Mutational analysis of a nanobody designed against ribosomal protein uS11

The target was small ribosomal subunit protein uS11 from Bacteria candidate phyla.

Target sequence: MAATKKAKKADKTKTKAKKRTVTTGVATIQSTFNNTIISITDPEGNVLGQGSPARVGYKGARRSTAFAATKAAIEVAERVIKKYGLKEVKVFVKGPGSGRNAAVKGLDSAGLRITMLADRTPIPHNGCRPRKAPRK

Starting nanobody, numbered sequentially along the chain: QVQLQESGGGLVQSGGSLRLSCAASRNILSFRIMGWYRQAPGNQRELVASIAKAGVTIYVDSVKGRFTISRDIAENTVYLQMNSLNPEDTAVYYCKGELSRRLLIYDYWGKGTQVTVSS

Predicted starting complex, target first:
């Protein structure tokens, strides 16, 4: 009976409550040596929030990228926890930067339960990208 | 080996205040989340408030604006300040700590402290 994800979710959420609740989500962490971006989505890929070092006041990589990644992860996790009641995430990491482990730690320290950690993109190609090799 | 001990419960008149304390036998920042739960007669134990290691707080809607969770890391103690109490807040209040190891969550509970709010 698998889900036609969009139709079922939209109909029930819209009909019953003014507040949308998402308790399970997907976190995607893209890390380079100087930047780490954290995207948190529902299971169907709709973005609930994004975090980055820039959102928490960091610039460049001269300060600790790991520390900035942790702060970015905590900031976005807090937003989605408070707005959607998010409780747990599957985490997918991409890229070589030192910030990926730090971001995972940030998500956990903000109170999200990490149910899976994998090195993989959770969303297939929805915007044509010609890249085969990572830029790092 | 992990011990959580609540204190500060008691009888209070409606509109009054109480502060609950939860002393931990280990560094409270070793817990990924610490929180307060309550159980009224005939009900299931339910979350009241929690504080994550990074300081993110959560409150159930019925206590927002009236209750405040806080902590003193140096004293290894988590607090619940309860203001504007009403009889519906009457329950046994439990402290909970969550430890995470290798994606497993281990729960530790205190013994509970009774809070009774008279009208």
């Amino acid at each position: 009976m698998a889900a036609t994800k969009k139709a079922k979710k939209a109909d029930k959420t819209k009909t019953k409550a003014k507040k949308r609740t998402v308790t399970t989500g997907v976190a995607t962490i893209q890390s380079t040596f100087n930047n780490t971006i954290i995207s948190i989505t529902d299971p169907e890929g709709n973005v609930l929030g994004q975090g980055s070092p820039a959102r928490v006041g960091y610039k460049g990589a001269r300060r600790s990228t790991a520390f900035a990644a942790t702060k970015a992860a905590i900031e976005v996790a807090e937003r989605v926890i408070k707005k959607y009641g998010l409780k747990e995430v599957k985490v997918f990491v991409k890229g070589p930067g030192s910030g990926r482990n730090a971001a995972v730690k940030g998500l956990d320290s903000a109170g999200l339960r990490i149910t899976m950690l994998a090195d993989r993109t959770p969303i297939p190609h929805n915007g044509c990208r010609p890249r085969k090799a990572p830029r790092k | 080996q992990v011990q959580l001990q609540e204190s500060g419960g008691g009888l209070v008149q409606s509109g009054g205040s109480l502060r609950l304390s939860c002393a931990a036998s280990r560094n409270i920042l070793s817990f990924r989340i610490m929180g307060w739960y309550r159980q009224a007669p005939g009900n299931q134990r339910e979350l009241v408030a929690s504080i994550a290691k990074a300081g993110v707080t959560i409150y159930v809607d019925s206590v927002k604006g009236r209750f405040t969770i806080s902590r003193d890391i140096a004293e290894n103690t988590v607090y619940l300040q309860m203001n504007s109490l009403n009889p519906e807040d009457t329950a046994v209040y439990y402290c909970k700590g969550e430890l995470s190891r290798r994606l497993l969550i281990y729960d530790y509970w205190g013994k509970g402290t009774q809070v009774t709010v008279s009208s």

All structures and outcomes described here were computational predictions, and none was measured experimentally.

The first variant combined A52G and T57E in the nanobody's CDR2, and scored far below the starting design, its parent. A52 had rested against target A110, while T57 only grazed target K82. The variant could not be placed reliably on the target, so the lost methyl group and the added charge could not be judged separately.

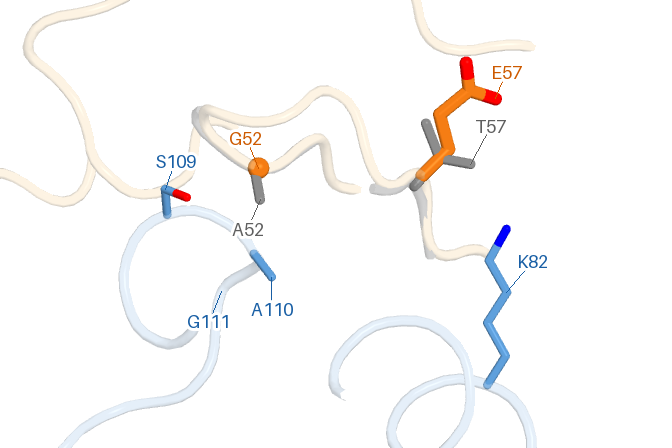
A52G and T57E overlaid on the parent's pose near target K82 and S109 to G111, with old side chains gray, new ones orange and target residues blue. These views use one predicted model apiece and draw its polar contacts as dashes; a bond that most other predictions lack is treated as absent in the text.

K53W in CDR2 with L103Y in CDR3 was strongly disfavored by the calculation. K53 had lain against target S109, sharing a backbone-to-backbone hydrogen bond with it, and L103 had contacted target I114. No dependable binding geometry emerged, perhaps because one or both aromatic rings were too bulky.

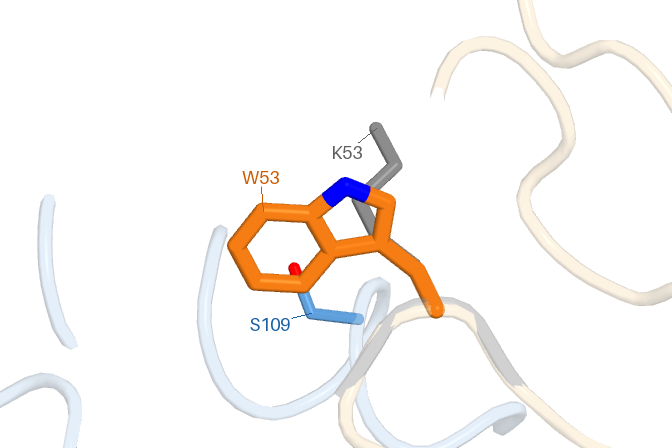
K53W beside target S109.

L103V alone scored far below the parent. Valine kept the hydrophobic character of the leucine that met target I114, but was shorter and branched closer to the backbone. Its position on the target was too uncertain for contacts to explain the decline.

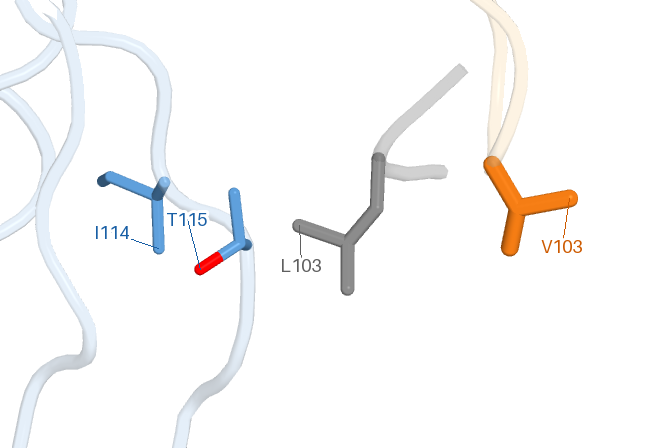
L103V overlaid on the parent's pose, with target I114 and T115.

The CDR3 pair S100I and I105M was heavily disfavored. S100 had sat at the edge of target D108, and I105 against target R113. Placing a hydrophobic side chain beside the aspartate may have been costly, but the prediction gave no trustworthy complex in which to distinguish the two mutations.

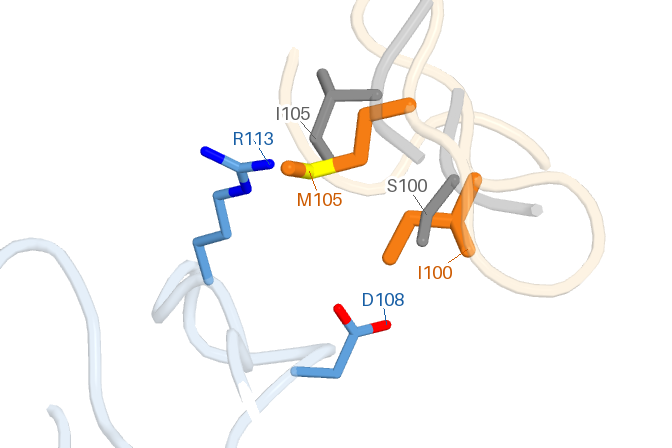
S100I and I105M overlaid on the parent's pose, with target D108 and R113.

A54G in CDR2 together with I105S also scored far below the parent, and its placement was unresolved. A54 had nestled against target I74 and S109, with a main-chain hydrogen bond to the latter. Both mutations removed nonpolar surface, at this helical patch and beside target R113 respectively, and glycine may also have loosened the loop.

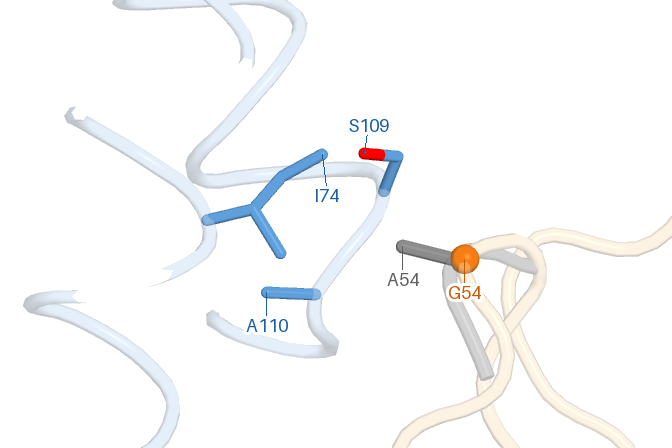
A54G overlaid on the parent's pose, with target I74, S109 and A110.

I105T scored above the starting design and became the new parent. Threonine only brushed target R113, where isoleucine had made fuller contact, but the nanobody's R32, in CDR1, now settled against that arginine. A smaller, more polar residue that retained isoleucine's branching may have suited this charged neighborhood and let R32 approach.

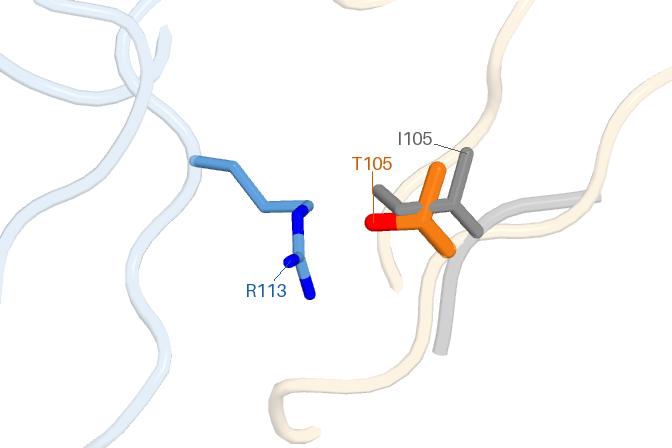
I105T beside target R113.

R32N with A54S was strongly disfavored, yielding no reliable complex. In the parent, R32 formed a salt bridge with target D108, lay against D108, G111 and R113, and hydrogen bonded to the target backbone at G111 and L112. Short, neutral asparagine could not supply that salt bridge, while serine added polarity beside target I74.

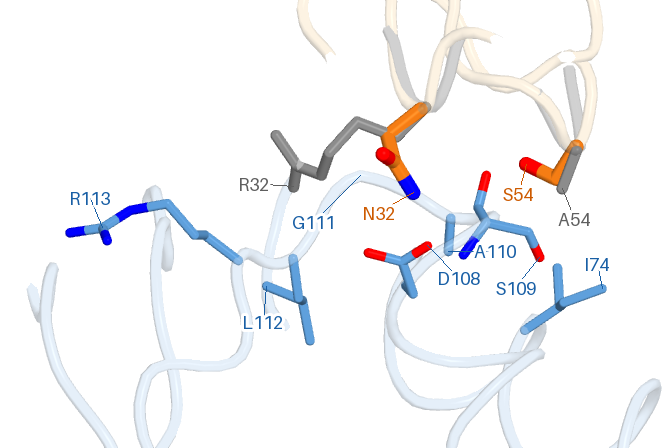
R32N and A54S overlaid on the parent's pose, with target I74 and D108 to R113.

A54S on its own scored far below the parent. Serine kept the contact with target I74 and the main-chain bond to target S109, and added a hydrogen bond to the S109 backbone. However, it no longer nestled against S109, the nanobody shifted, and its V56 lost contact with target A110. The site appeared too snug for even an added hydroxyl.

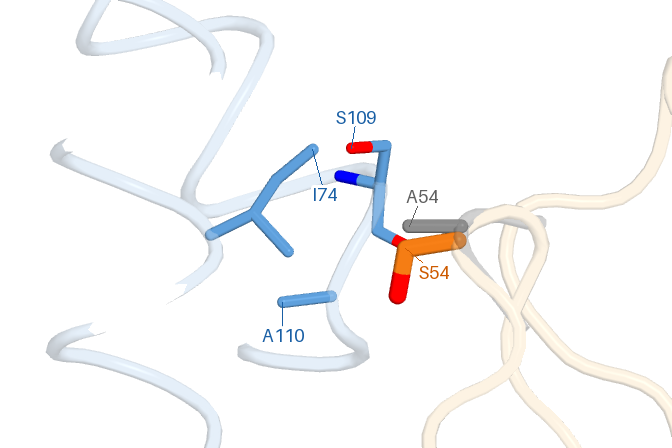
A54S with target I74, S109 and A110.

For S100G with L103I, the calculation was strongly unfavorable and produced no credible placement. S100 by now hydrogen bonded to target D108, and glycine removed its hydroxyl. Isoleucine also reshaped the side chain facing target I114, so either mutation could have been responsible.

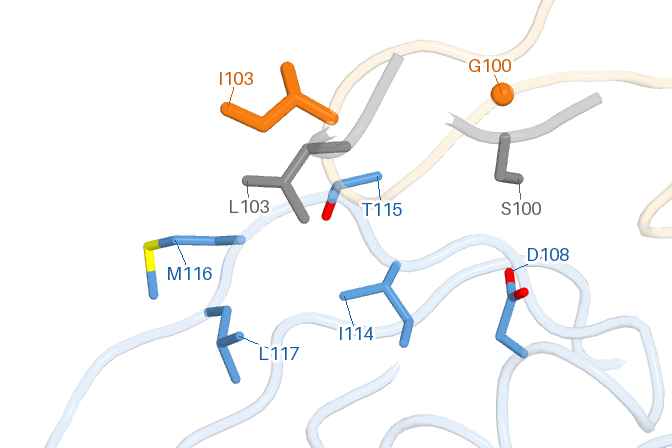
S100G and L103I overlaid on the parent's pose, with target D108 and I114 to L117.

K53R with V56L, both in CDR2, was favored by the calculation, and both were carried forward. R53 preserved lysine's interactions with target S109, adding a further hydrogen bond to it and a salt bridge to target D108. Where valine had touched target E78 and A110, the longer leucine lay along the target helix at E78, I81 and K82. The nanobody's I58 gave up its contact with I81, and R32 exchanged its hydrogen bond to target L112 for close packing. Arginine's capacity for several polar bonds and leucine's reach both plausibly helped, but neither was tested alone.

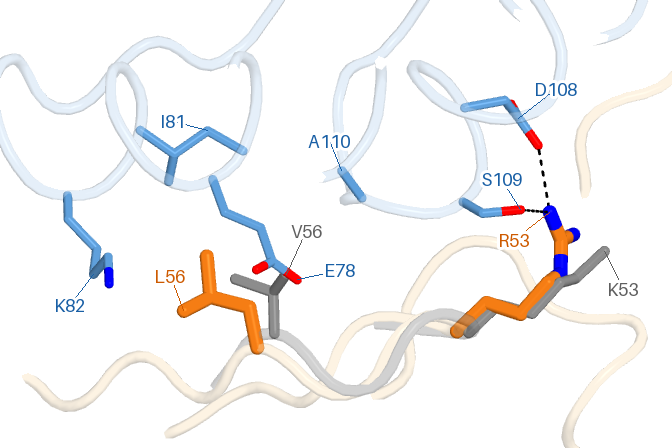
K53R and V56L with target E78, I81, K82 and D108 to A110.

R53I with S100H scored far below this new parent. Isoleucine still touched target S109 but lost the hydrogen bonds to it and the salt bridge to target D108, whereas H100 maintained a hydrogen bond to D108. The nanobody shifted, separating its R32, A52 and L103 from target L112, A110 and M116, respectively. The polar losses suggested position 53 as the likelier cause.

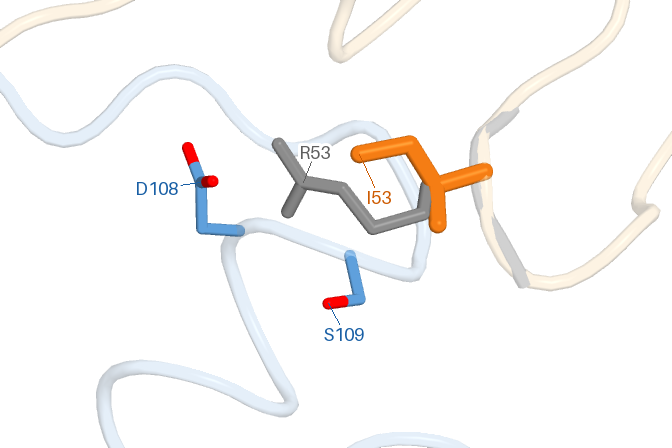
R53I beside target D108 and S109.

R32Y was heavily disfavored, leaving the binding mode undetermined. The arginine had paired with target D108 and extended along the target loop from G111 to R113, hydrogen bonding to the G111 backbone. Tyrosine offered size and a hydroxyl, but apparently could not replace a flexible, positively charged side chain.

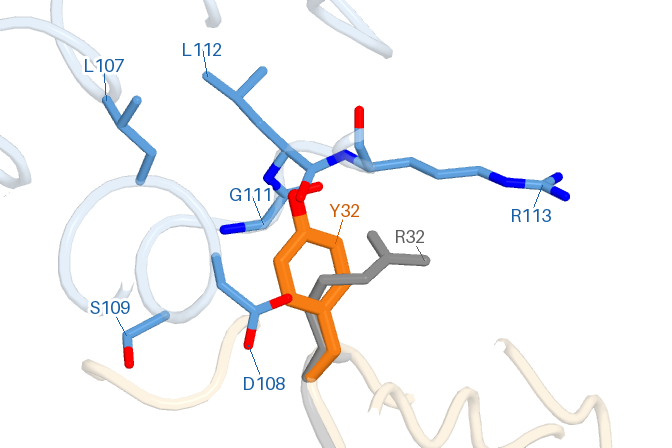
R32Y overlaid on the parent's pose, with target L107 to S109 and G111 to R113.

R32N, this time alone, scored far below the parent, again without a dependable placement. Asparagine could donate hydrogen bonds, but lacked the charge to pair with target D108 and the length to span the adjoining loop. Thus a small neutral residue served no better than a large one.

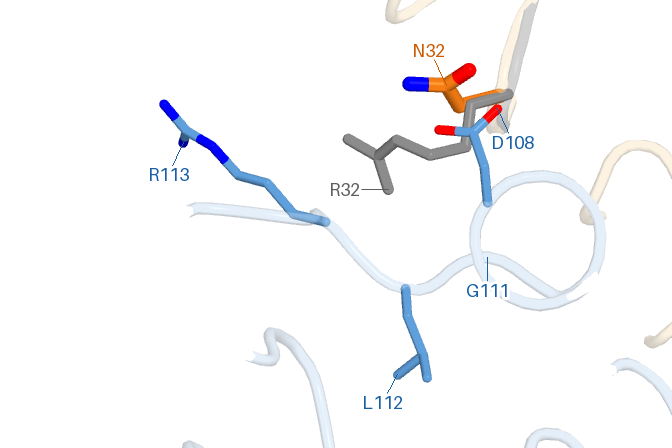
R32N overlaid on the parent's pose, with target D108 and G111 to R113.

I33R in CDR1 with L103V scored above the parent, and both mutations were retained. I33 had by then no persistent target contact, whereas R33 hydrogen bonded to the backbone of target A110, at a helix end where exposed carbonyls typically welcome a positive donor. V103 kept leucine's contacts with target I114 and M116 and added T115, although R32 lost its hydrogen bond to target G111. Since L103V alone had been strongly disfavored in the starting design, its effect probably depended on R33 or the intervening mutations.

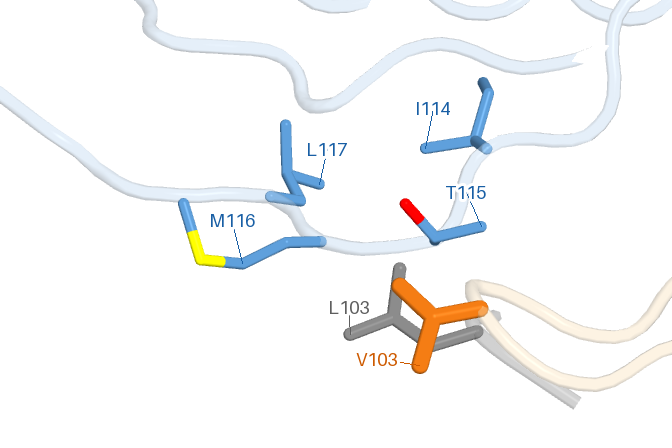
L103V with target I114 to L117.

A54L with V103I was strongly disfavored relative to the updated parent. L54 still touched target I74 and S109, but the main-chain bonds from positions 53 and 54 to S109 disappeared, as did the contacts of A52 with target A110 and L56 with target K82. I103 merely skimmed target I114, losing T115 and M116. The larger side chains may have pushed both loops out of place, and a new salt bridge between nanobody D107 and target R113 did not compensate.

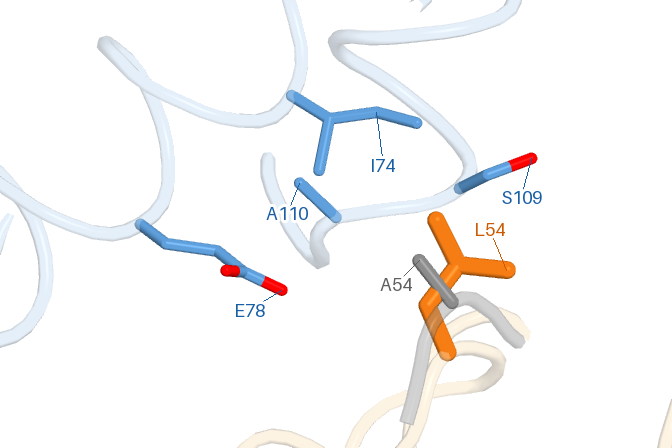
A54L with target I74, E78, S109 and A110.

R32K with R102K, the latter in CDR3, scored far below the parent. K32 retained the salt bridge to target D108 and the contact with G111, and hydrogen bonded to the target L112 backbone, but no longer lay against L112 or R113. R102 had only grazed target I114, and K102 made no lasting contact. Neighboring V103 detached from target I114, T115 and M116, while nanobody D107 again paired with target R113. Conserving charge was insufficient, although the responsible mutation was not isolated.

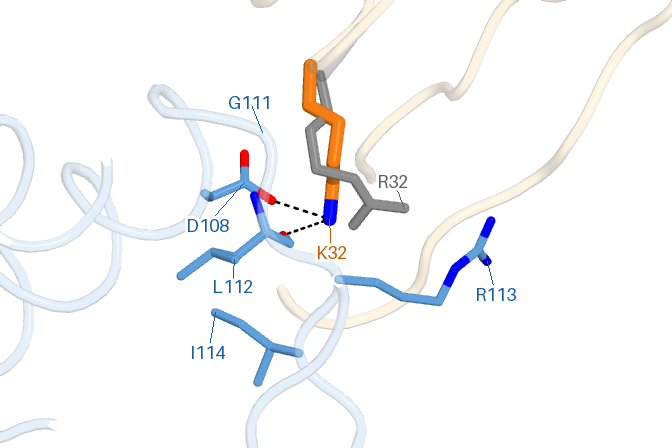
R32K with target D108 and G111 to I114.

R53S with L56P was heavily disfavored, and no reliable complex was obtained. Serine could not reproduce arginine's salt bridge to target D108. Proline replaced the leucine lying along target E78, I81 and K82, and may also have distorted the CDR2 backbone.

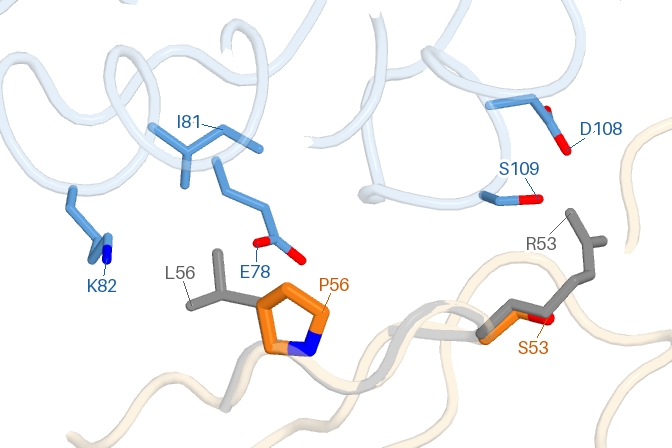
R53S and L56P overlaid on the parent's pose, with target E78, I81, K82, D108 and S109.

The best design carried I33R, K53R, V56L, L103V and I105T. It scored far above the starting nanobody, and its interface was predicted with confidence.

Final sequence: QVQLQESGGGLVQSGGSLRLSCAASRNILSFRRMGWYRQAPGNQRELVASIARAGLTIYVDSVKGRFTISRDIAENTVYLQMNSLNPEDTAVYYCKGELSRRVLTYDYWGKGTQVTVSS

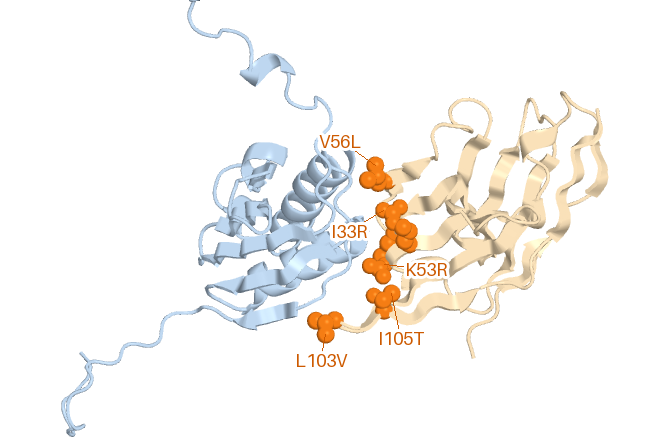
The final complex, with the target pale blue, the nanobody pale orange and side chains differing from the start shown as orange spheres.

Overall, the predictions favored a binder that surrounded target D108 with positive and polar groups. Nanobody R32 and R53 formed salt bridges to it, and S100 contributed a hydrogen bond. Arginine at 32, which also covered the target's G111 to R113 loop, had the most direct support, since tyrosine and asparagine were each strongly disfavored alone. R33 added a hydrogen bond to the target A110 backbone.

Around this polar center, the calculation preferred closely fitted side chains: alanine at nanobody position 52 against target A110, alanine at 54 against I74 and S109, and leucine at 56 along E78, I81 and K82, with the CDR2 backbone bonded to S109. In CDR3, it favored threonine at 105 beside target R113 and, only in the later background, valine at 103 against I114 to M116. The changes to avoid were neutral residues at 32, serine at 54 and, on the evidence of paired mutations only, loss of the positive charge at 53 or other departures from alanine at 52 and 54. An added hydrogen bond or salt bridge did not improve predicted binding when the surrounding fit was lost.